# Binding a strand edge and its flanking loops on 5-formyltetrahydrofolate cyclo-ligase

A lysine on a target loop stood out at this site, offering both a positive charge and a long hydrocarbon stem to pack against. Near it lay an exposed strand edge and a hydrophobic surface bordered by aspartates. The target was 5-formyltetrahydrofolate cyclo-ligase from Moraxellaceae, and its partner was a 75-residue minibinder.

Target sequence: MPQTTTNQTKTLRQKLRNQRLQLTPANTKRFGYLAARQFQQIKHRSLHKNAKIAVFVDAFAELPTQALIDKLTRRGCEIYLPVVTHRTKPLSFVKLNHNKLSNNRLITHRFGMQQPAKGKRLRAKQLDVIIMPLVAVDKQGHRLGMGGGFYDKSLAKCHQKPLKIGWAYDFQLVDNLVVNAWDIGVDMAVFPSLALRFCRYLI

Starting binder sequence: MSKEDYEKEYESLEKMKKRFKKFFKDMLKKLKSSDDDSNKELIKKLKNIFQAISHYFSRKLITVRGAKNGDFEVL

Co-folded model of the target and the binder:
């Protein structure tokens, strides 16, 4: 059972990552804008003015996040970027400084993630919303990540906050995923063509 | 949308997907049998377009079935 599940997961991960790599830069930017527009369909109390929202900087041909960051900034939200502190520890979230002339200083962690060099730091449970990268998401909101487990570790003991929103291309929506009990899913997902709220997280 | 509306949409999408796959297969076959070298680049572009349309149908079918079954709400 676990060996078969692991092979299927590896194959699916590789397939979907290859599909992302076939996208042109112009198309990826356009899809990022479209998804940022779909994000406006979400009406949730956690998306209030001054909300603390974690958003990743896209890498590995992920759906771009810049348009979302711009919209949330104009709305008055506080934007936080994920920071890898240690390979075995949960992520920290560092505030993006909006008051600098056009630029925050970003550094590239050896795991390929860009992160601010300085800033206020939060833990996941202190966030109102977390925008999460993924390789795949299914009809129930189960999530397949890149395999590092950083988001799973960071969210393992979070109960009510943050609201978990997957951020993905349309083709990353799949029928079903096989997941472990400790794998963290998403409450909603946003794609260039639609936004979904998963009913297993509705009461 | 009602459950009946989702079911009709699902059946329509399945039908369109089948027709599209047949049309693309027939067109690709015709282009491959030609000796015209310019068809090689056209075949490549058509395969990319086919992949994009196939993903559209797959995503739409998943979305319609998920909404029908109450797995999620489309916002």
């Amino acid at each position: 059972m676990p060996q078969t599940t692991t092979n299927q997961t590896k194959t699916l991960r590789q397939k979907l990552r290859n599909q992302r790599l076939q996208l042109t830069p112009a198309n990826t930017k356009r899809f990022g804008y479209l998804a940022a527009r779909q994000f406006q369909q979400i009406k949730h109390r956690s998306l209030h003015k001054n909300a603390k929202i974690a958003v990743f900087v896209d890498a590995f041909a992920e759906l771009p996040t810049q348009a979302l960051i711009d919209k949330l900034t104009r709305r008055g939200c506080e934007i936080y970027l994920p920071v890898v502190t240690h390979r075995t520890k949960p992520l920290s979230f560092v505030k993006l400084n909006h008051n600098k002339l056009s630029n925050n200083r970003l550094i590239t962690h050896r795991f390929g993630m860009q992160q601010p060099a300085k800033g206020k730091r939060l833990r996941a449970k202190q966030l109102d919303v977390i925008i999460m990268p993924l390789v795949a998401v299914d009809k129930q909101g189960h999530r397949l990540g890149m395999g590092g487990g950083f988001y799973d570790k960071s969210l393992a003991k979070c109960h009510q906050k943050p609201l978990k929103i997957g951020w993905a291309y349309d083709f990353q929506l799949v029928d079903n995923l096989v997941v472990n009990a400790w794998d963290i899913g998403v409450d909603m997902a946003v794609f260039p063509s639609l936004a979904l709220r998963f009913c297993r997280y509705l009461i | 949308m009602s459950k009946e509306d989702y079911e009709k949409e699902y059946e329509s999408l399945e039908k369109m997907k089948k027709r599209f796959k047949k049309f693309f297969k027939d067109m690709l076959k015709k282009l491959k049998s030609s000796d015209d070298d310019s068809n090689k680049e056209l075949i490549k572009k058509l395969k990319n377009i086919f992949q994009a349309i196939s993903h559209y149908f797959s995503r739409k079918l998943i979305t319609v079935r998920g909404a029908k079954n109450g797995d999620f709400e489309v916002l």

The binder's second helix lay across target Phe171, Leu173 and Leu194, while its C-terminal strand paired with the target backbone. Both elements touched the lysine, Lys139. All structures and outcomes described here were predicted by a structural model and remain unverified by experiment. Each variant was made from, and compared with, the best design so far, called the parent sequence.

## 1. Arg65Val, Asp71Asn and Leu75Phe

Together, Arg65Val, Asp71Asn and Leu75Phe were predicted to impair binding severely. In the parent, Arg65 formed a salt bridge with target Asp175, Asp71 hydrogen-bonded to target Gln140, and the terminal Leu75 nestled against target Ile42 and the strand from Ala195 to Arg197. The variant could not be placed reliably, so its contacts were unknown. A lost salt bridge or crowding by phenylalanine may have contributed. The starting sequence remained the parent.

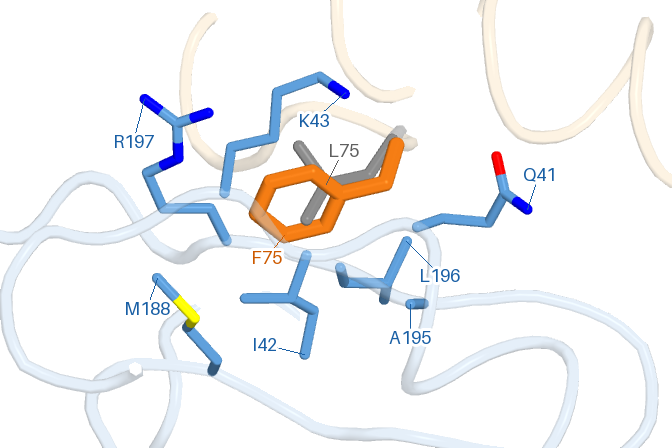
Leu75Phe near target Ile42, Ala195, Leu196 and Arg197, with the old side chain in gray, the new one in orange and target residues in blue. Dashes in these pictures mark polar contacts in a single prediction; the discussion ignores those that don't recur across predictions.

## 2. Arg59Leu and Arg65Lys

Arg59Leu and Arg65Lys, both in the second helix, gave a predicted gain. Arg59 had made a salt bridge with target Asp170 and a hydrogen bond to Ser193. Leucine gave these up, kept the packing against target Asp170 and Leu194, and added Leu173. Lys65 preserved the bridge to target Asp175 and now leaned on Lys139. A nonpolar residue plausibly suited the target's leucines better, although neither change was tested alone. Both were carried forward.

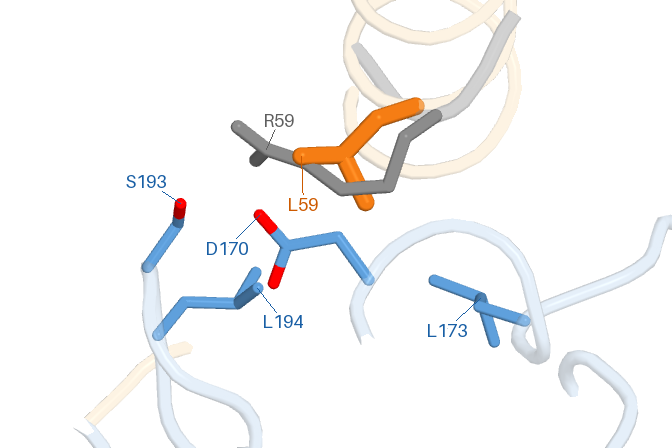
Arg59Leu among target Asp170, Leu173, Ser193 and Leu194.

## 3. Gln51Leu, Asn69Glu and Asp71Lys

With Gln51Leu, Asn69Glu and Asp71Lys, the modelled interface improved. Asn69, late in the second helix, had no stable partner, whereas glutamate formed a salt bridge with target Lys139. In the following loop, Lys71 lost the aspartate's hydrogen bond to target Gln140 but kept the backbone bond to Cys199. Position 51 remained peripheral.

Elsewhere, binder Tyr56 gained contact with target Ser193, and Leu59 with target Phe191, while His55 lost its hydrogen bond to target Gln19. The new charge pair was a plausible, though not isolated, source of the gain. All three changes entered the parent sequence.

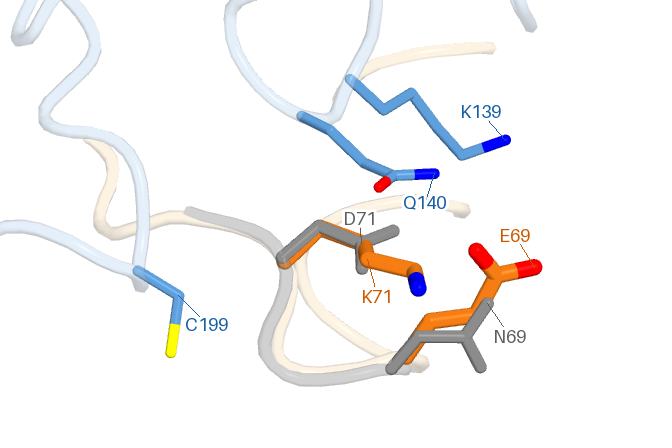
Asp71Lys and Asn69Glu beside target Lys139, Gln140 and Cys199.

## 4. Lys60Ala, Glu69Val and Glu73Asp

The combination of Lys60Ala, Glu69Val and Glu73Asp was predicted to be strongly deleterious. Lys60 had only grazed target Leu194, but Glu69 and Glu73 had formed salt bridges with target Lys139 and Arg197, respectively. No dependable arrangement of the new complex emerged. Valine has no charge and aspartate has a shorter reach, so both bridges may have suffered. The variant was discarded.

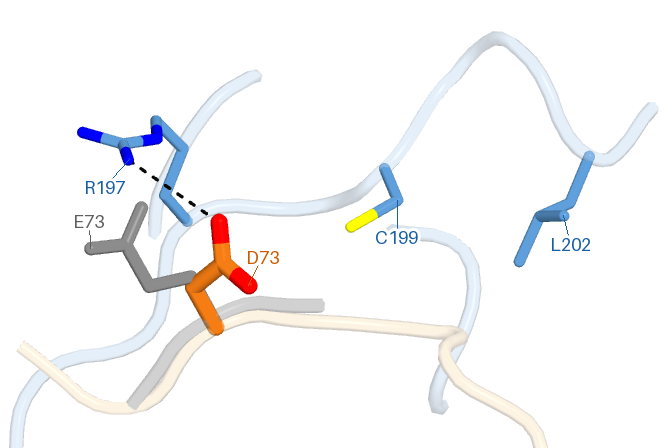
Glu73Asp with target Arg197 and Cys199.

## 5. Leu51Lys, His55Gln and Val74Leu

Leu51Lys, His55Gln and Val74Leu produced a predicted loss. Each position kept its partners on the target: 51 brushed Gln22, 55 rested on Phe171, and the strand residue 74 lay against Leu194 and Leu196. However, binder Tyr56 and Leu59 lost their respective contacts with target Ser193 and Phe191. This suggested a shift in how the helix sat, which could not be traced to one change. The parent was retained.

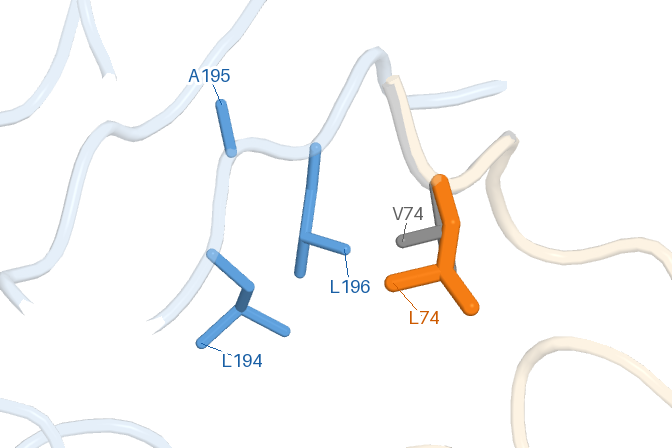
Val74Leu alongside target Leu194, Ala195 and Leu196.

## 6. Asn48Thr and Lys71Glu

When Asn48Thr was paired with Lys71Glu, the modelled interface deteriorated. Thr48 lost the asparagine's faint contacts with target Gln22, Thr24 and Asn27. Glu71 gained a salt bridge with target Lys139, and His55 regained its hydrogen bond to target Gln19, but binder Tyr56, Leu59 and Thr63 each lost some packing. The added polar contacts apparently did not compensate for a less snug helix. Neither change was kept.

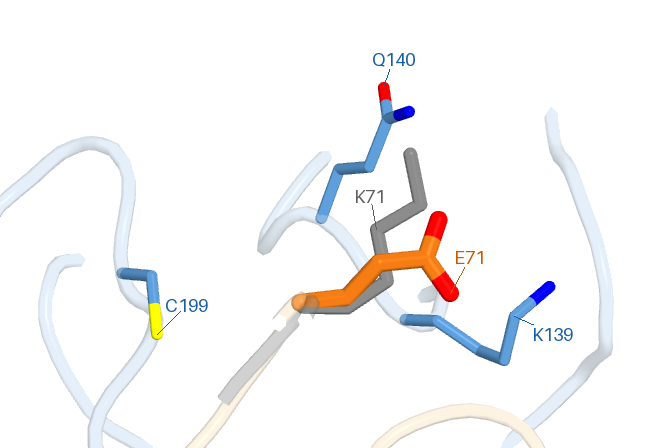
Lys71Glu near target Lys139, Gln140 and Cys199.

## 7. Tyr56Arg, Lys65Arg and Glu73Asp

Tyr56Arg, Lys65Arg and Glu73Asp brought a large predicted loss. Tyrosine had packed against target Ser193, whereas arginine only skimmed it and Asp170. Arg65 maintained the bridge to target Asp175. Asp73 kept its backbone hydrogen bond to target Arg197 but lost the salt bridge, probably because it was one methylene shorter. Either weakened contact could have mattered, and the parent stayed unchanged.

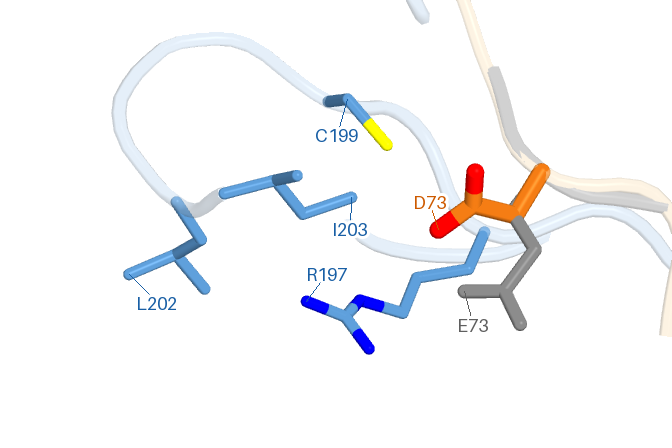
Glu73Asp shown with target Arg197, Cys199, Leu202 and Ile203.

## 8. Phe72Ile

On its own, Phe72Ile was predicted to improve binding. Both side chains packed from the binder strand against target Lys139, Leu196 and Phe198, and binder Thr63 even lost contact with target Leu194, so the contacts did not explain the gain. Isoleucine branches at its beta carbon and generally favors strands, which may have steadied the backbone pairing. Ile72 joined the parent sequence.

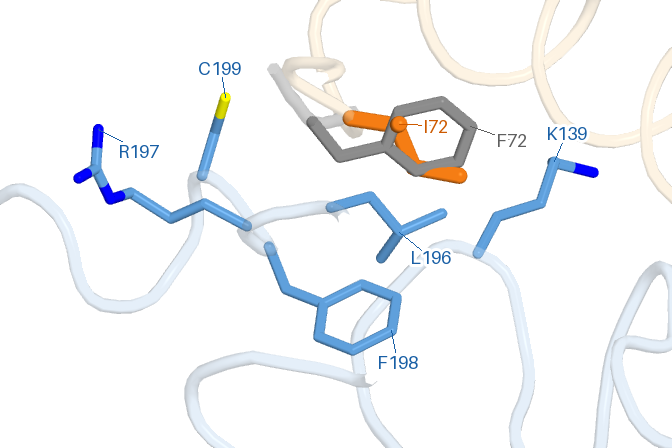
Phe72Ile against target Lys139, Leu196 and Phe198.

## 9. Asn48Glu

Asn48Glu was predicted to be neutral. The asparagine, in the second helix, had lightly touched target Thr24 and Asn27, and glutamate settled more closely against Thr24. This peripheral contact seemed to add little, and the change was not adopted.

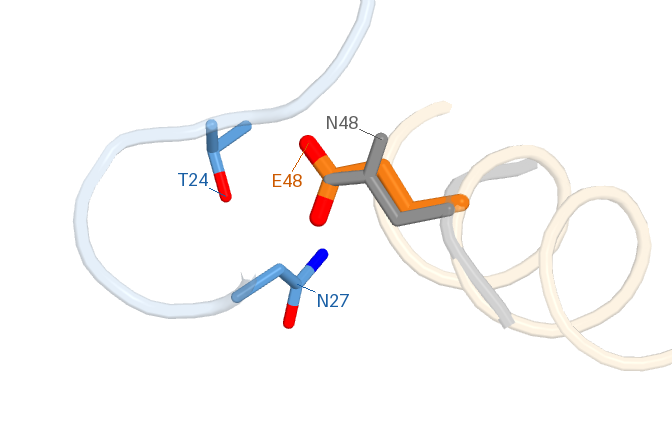
Asn48Glu beside target Thr24 and Asn27.

## 10. Val74Ile

Val74Ile left predicted binding essentially unchanged. In this parent, valine made only glancing contact with target Ala195 and Leu196, and isoleucine did the same. Both suit a strand, and the extra carbon apparently found nothing to fill. Valine was retained.

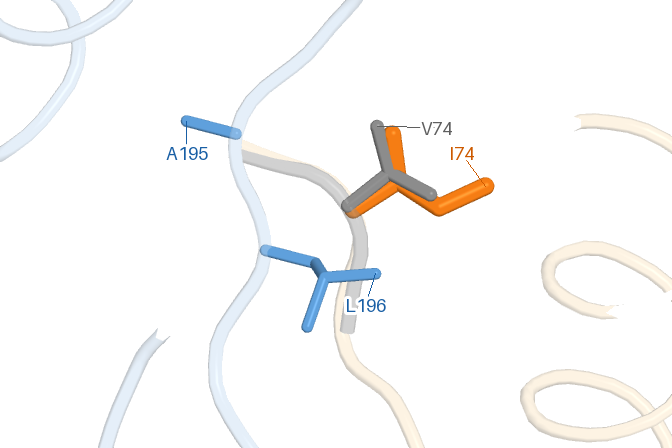
Val74Ile next to target Ala195 and Leu196.

## 11. His55Gly and Val74Ile

Combining His55Gly with Val74Ile gave neither a predicted gain nor a loss. Without the histidine ring, packing against target Phe171 dwindled to a light touch, while position 74 stayed marginal. Binder Ala52 lost contact with target Phe31, but Leu51 and Ile62 gained packing against target Gln22 and Asp175, respectively. These adjustments may have offset one another. The parent was kept.

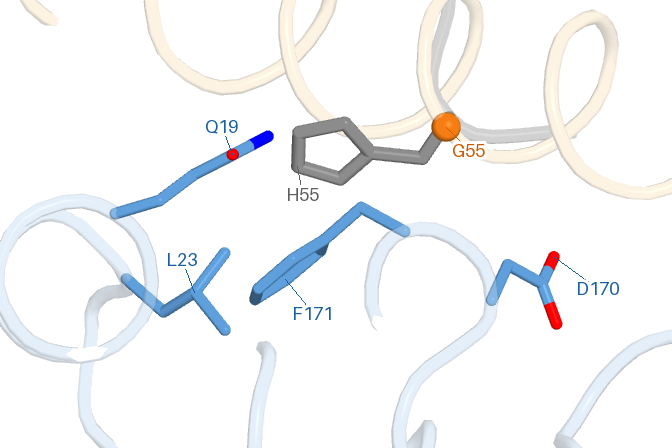
His55Gly with target Gln19, Leu23, Asp170 and Phe171.

## 12. Asn48Glu and Lys60Gln

The modelled interface was about as good with Asn48Glu and Lys60Gln as without them. Before and after, position 48 just reached target Thr24 and Asn27, and position 60 grazed target Leu194. Charge seemed to matter little at these lightly engaged helix positions. Neither change was carried forward.

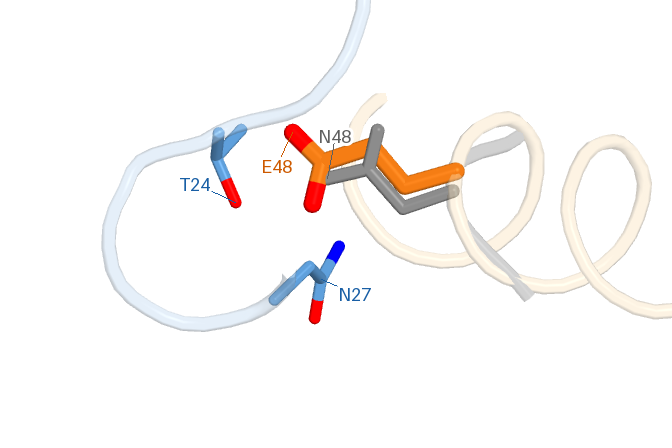
Asn48Glu near target Thr24 and Asn27.

## 13. Lys60Ile, Glu73Leu and Leu75Ile

Lys60Ile, Glu73Leu and Leu75Ile were together predicted to impair binding greatly. Position 60 still scarcely met target Leu194. Leu73 kept the backbone bond to target Arg197 but replaced the salt bridge with packing. Ile75 retained the leucine's partners and added target Gln41 and Met188.

Broader nonpolar contact therefore did not ensure a better design. The missing salt bridge was a reasonable suspect, as in variant 7, though the accompanying changes prevented a firm assignment. The variant was dropped.

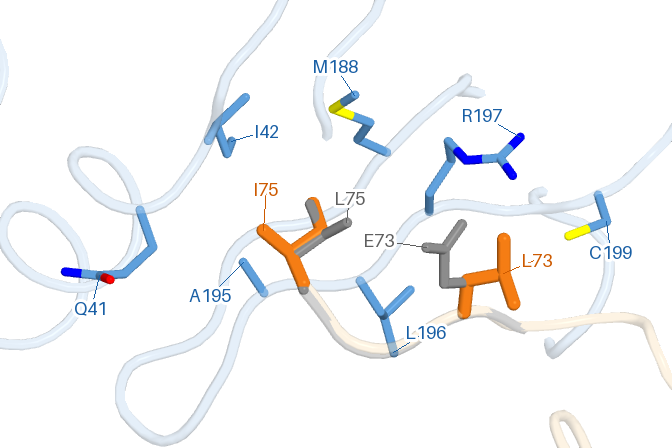
Leu75Ile and Glu73Leu among target Gln41, Ile42, Met188 and Arg197.

## 14. Lys22Glu and Asn48Glu

The predicted effect of Lys22Glu with Asn48Glu was neutral. Binder position 22, in the first helix, had no lasting target contact with either charge, and position 48 remained at the fringe of target Thr24 and Asn27. Their limited involvement probably explained the tolerance. The parent sequence stood.

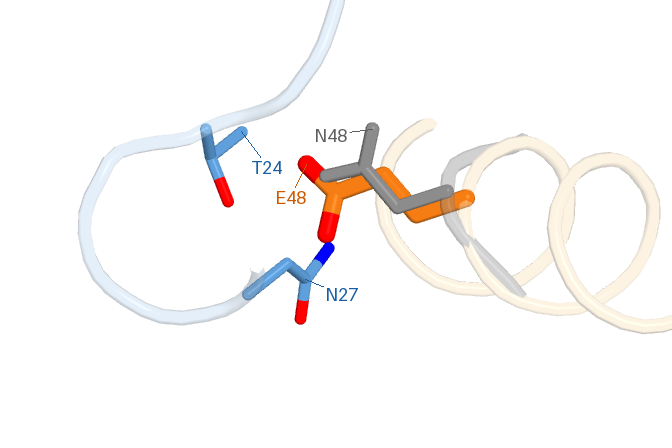
Asn48Glu shown with target Thr24 and Asn27.

## 15. Leu59Met and Leu75Glu

With Leu59Met and Leu75Glu, the modelled interface deteriorated sharply. Methionine exchanged contact with target Phe191 for Ser193. Glu75 gained a salt bridge with target Arg197 and contact with Met188, but lost Ile42 and Leu196. Both positions thus gave up hydrophobic partners, and placing a carboxylate in nonpolar surroundings may have cost more than the bridge returned. Both leucines were retained.

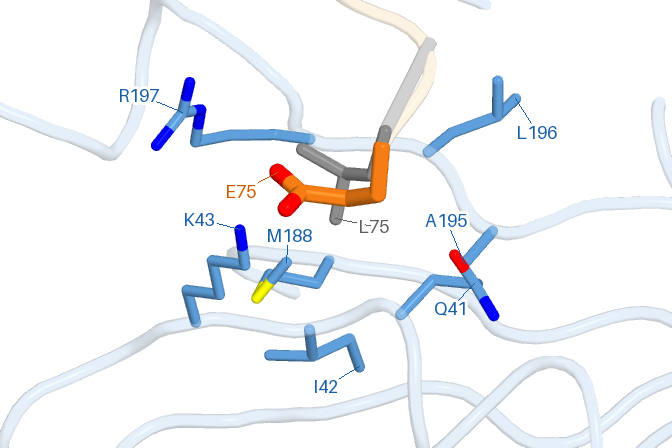
Leu75Glu near target Ile42, Met188, Leu196 and Arg197.

## 16. His55Met and Lys65His

His55Met and Lys65His were predicted to be highly deleterious as a pair. Methionine extended the packing from target Phe171 to Phe31, Tyr169 and Asp170. His65 hydrogen-bonded to target Lys139 and Asp175, but lost the lysine's salt bridge and packing with Asp175. A shorter, mostly uncharged histidine may have been a poor partner for that aspartate, although a penalty from methionine could not be excluded. Neither change was adopted.

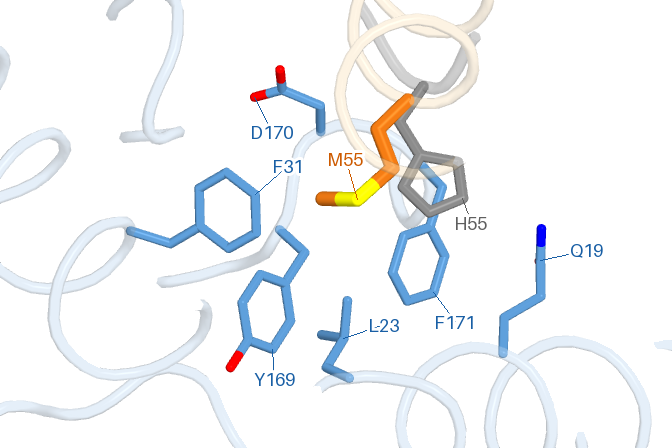
His55Met among target Phe31, Tyr169, Asp170 and Phe171.

## 17. His55Gly

His55Gly alone made no appreciable difference to predicted binding. Histidine had rested on target Phe171, whereas glycine only brushed it and Asp170. As in variant 11, binder Ile62 gained packing against target Asp175. The ring appeared dispensable, but its removal offered no advantage, and the parent was kept.

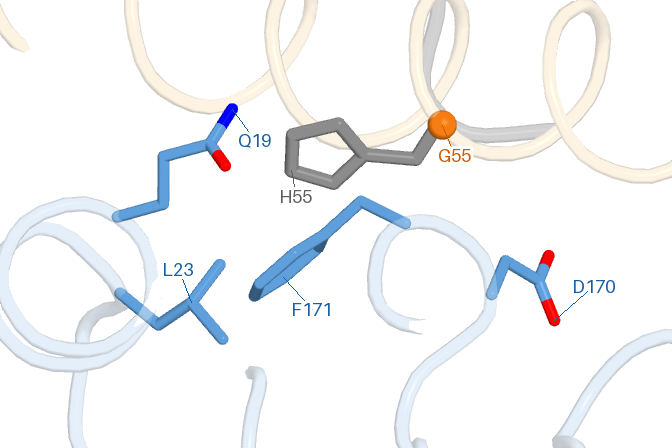
His55Gly beside target Asp170 and Phe171.

## The final design and what the target favored

The best design was variant 8, which carried Gln51Leu, Arg59Leu, Arg65Lys, Asn69Glu, Asp71Lys and Phe72Ile. It represented a large predicted gain over the start, and its interface was modelled with confidence.

Final binder sequence: MSKEDYEKEYESLEKMKKRFKKFFKDMLKKLKSSDDDSNKELIKKLKNIFLAISHYFSLKLITVKGAKEGKIEVL

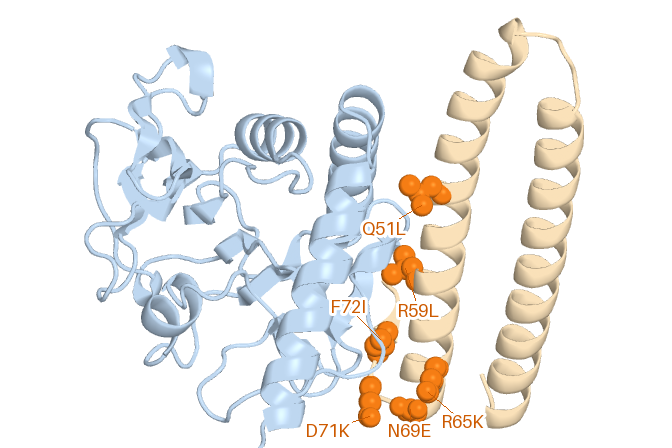
The whole final complex, with the target in pale blue, the binder in pale orange and side chains that differ from the start as orange spheres.

The predictions favored a binder that paired its backbone with target Ala195, Arg197 and Cys199 and covered the neighboring surface with aliphatic side chains. From the helix, Leu59 met target Leu173, Phe191 and Leu194, while Ile62, which was never varied, met target Lys139, Leu173 and Val174. Ile72 lay against target Leu196 and Phe198 and supplied the only gain traced to a single change. Leu75 reached target Ile42.

Around this packing, the predictions favored long, complementary charged residues: Lys65 for target Asp175, Glu69 for target Lys139 and Glu73 for target Arg197. Binder positions 22, 48, 55, 60 and 74 each tolerated at least one substitution.

The changes to avoid, by these predictions, were those that removed one of the three salt bridges or replaced Leu75. All accompanied large losses, though always alongside other changes. Extra packing or a new charge pair did not rescue those variants, so the modelled interface favored keeping the hydrophobic fit and the salt bridges together.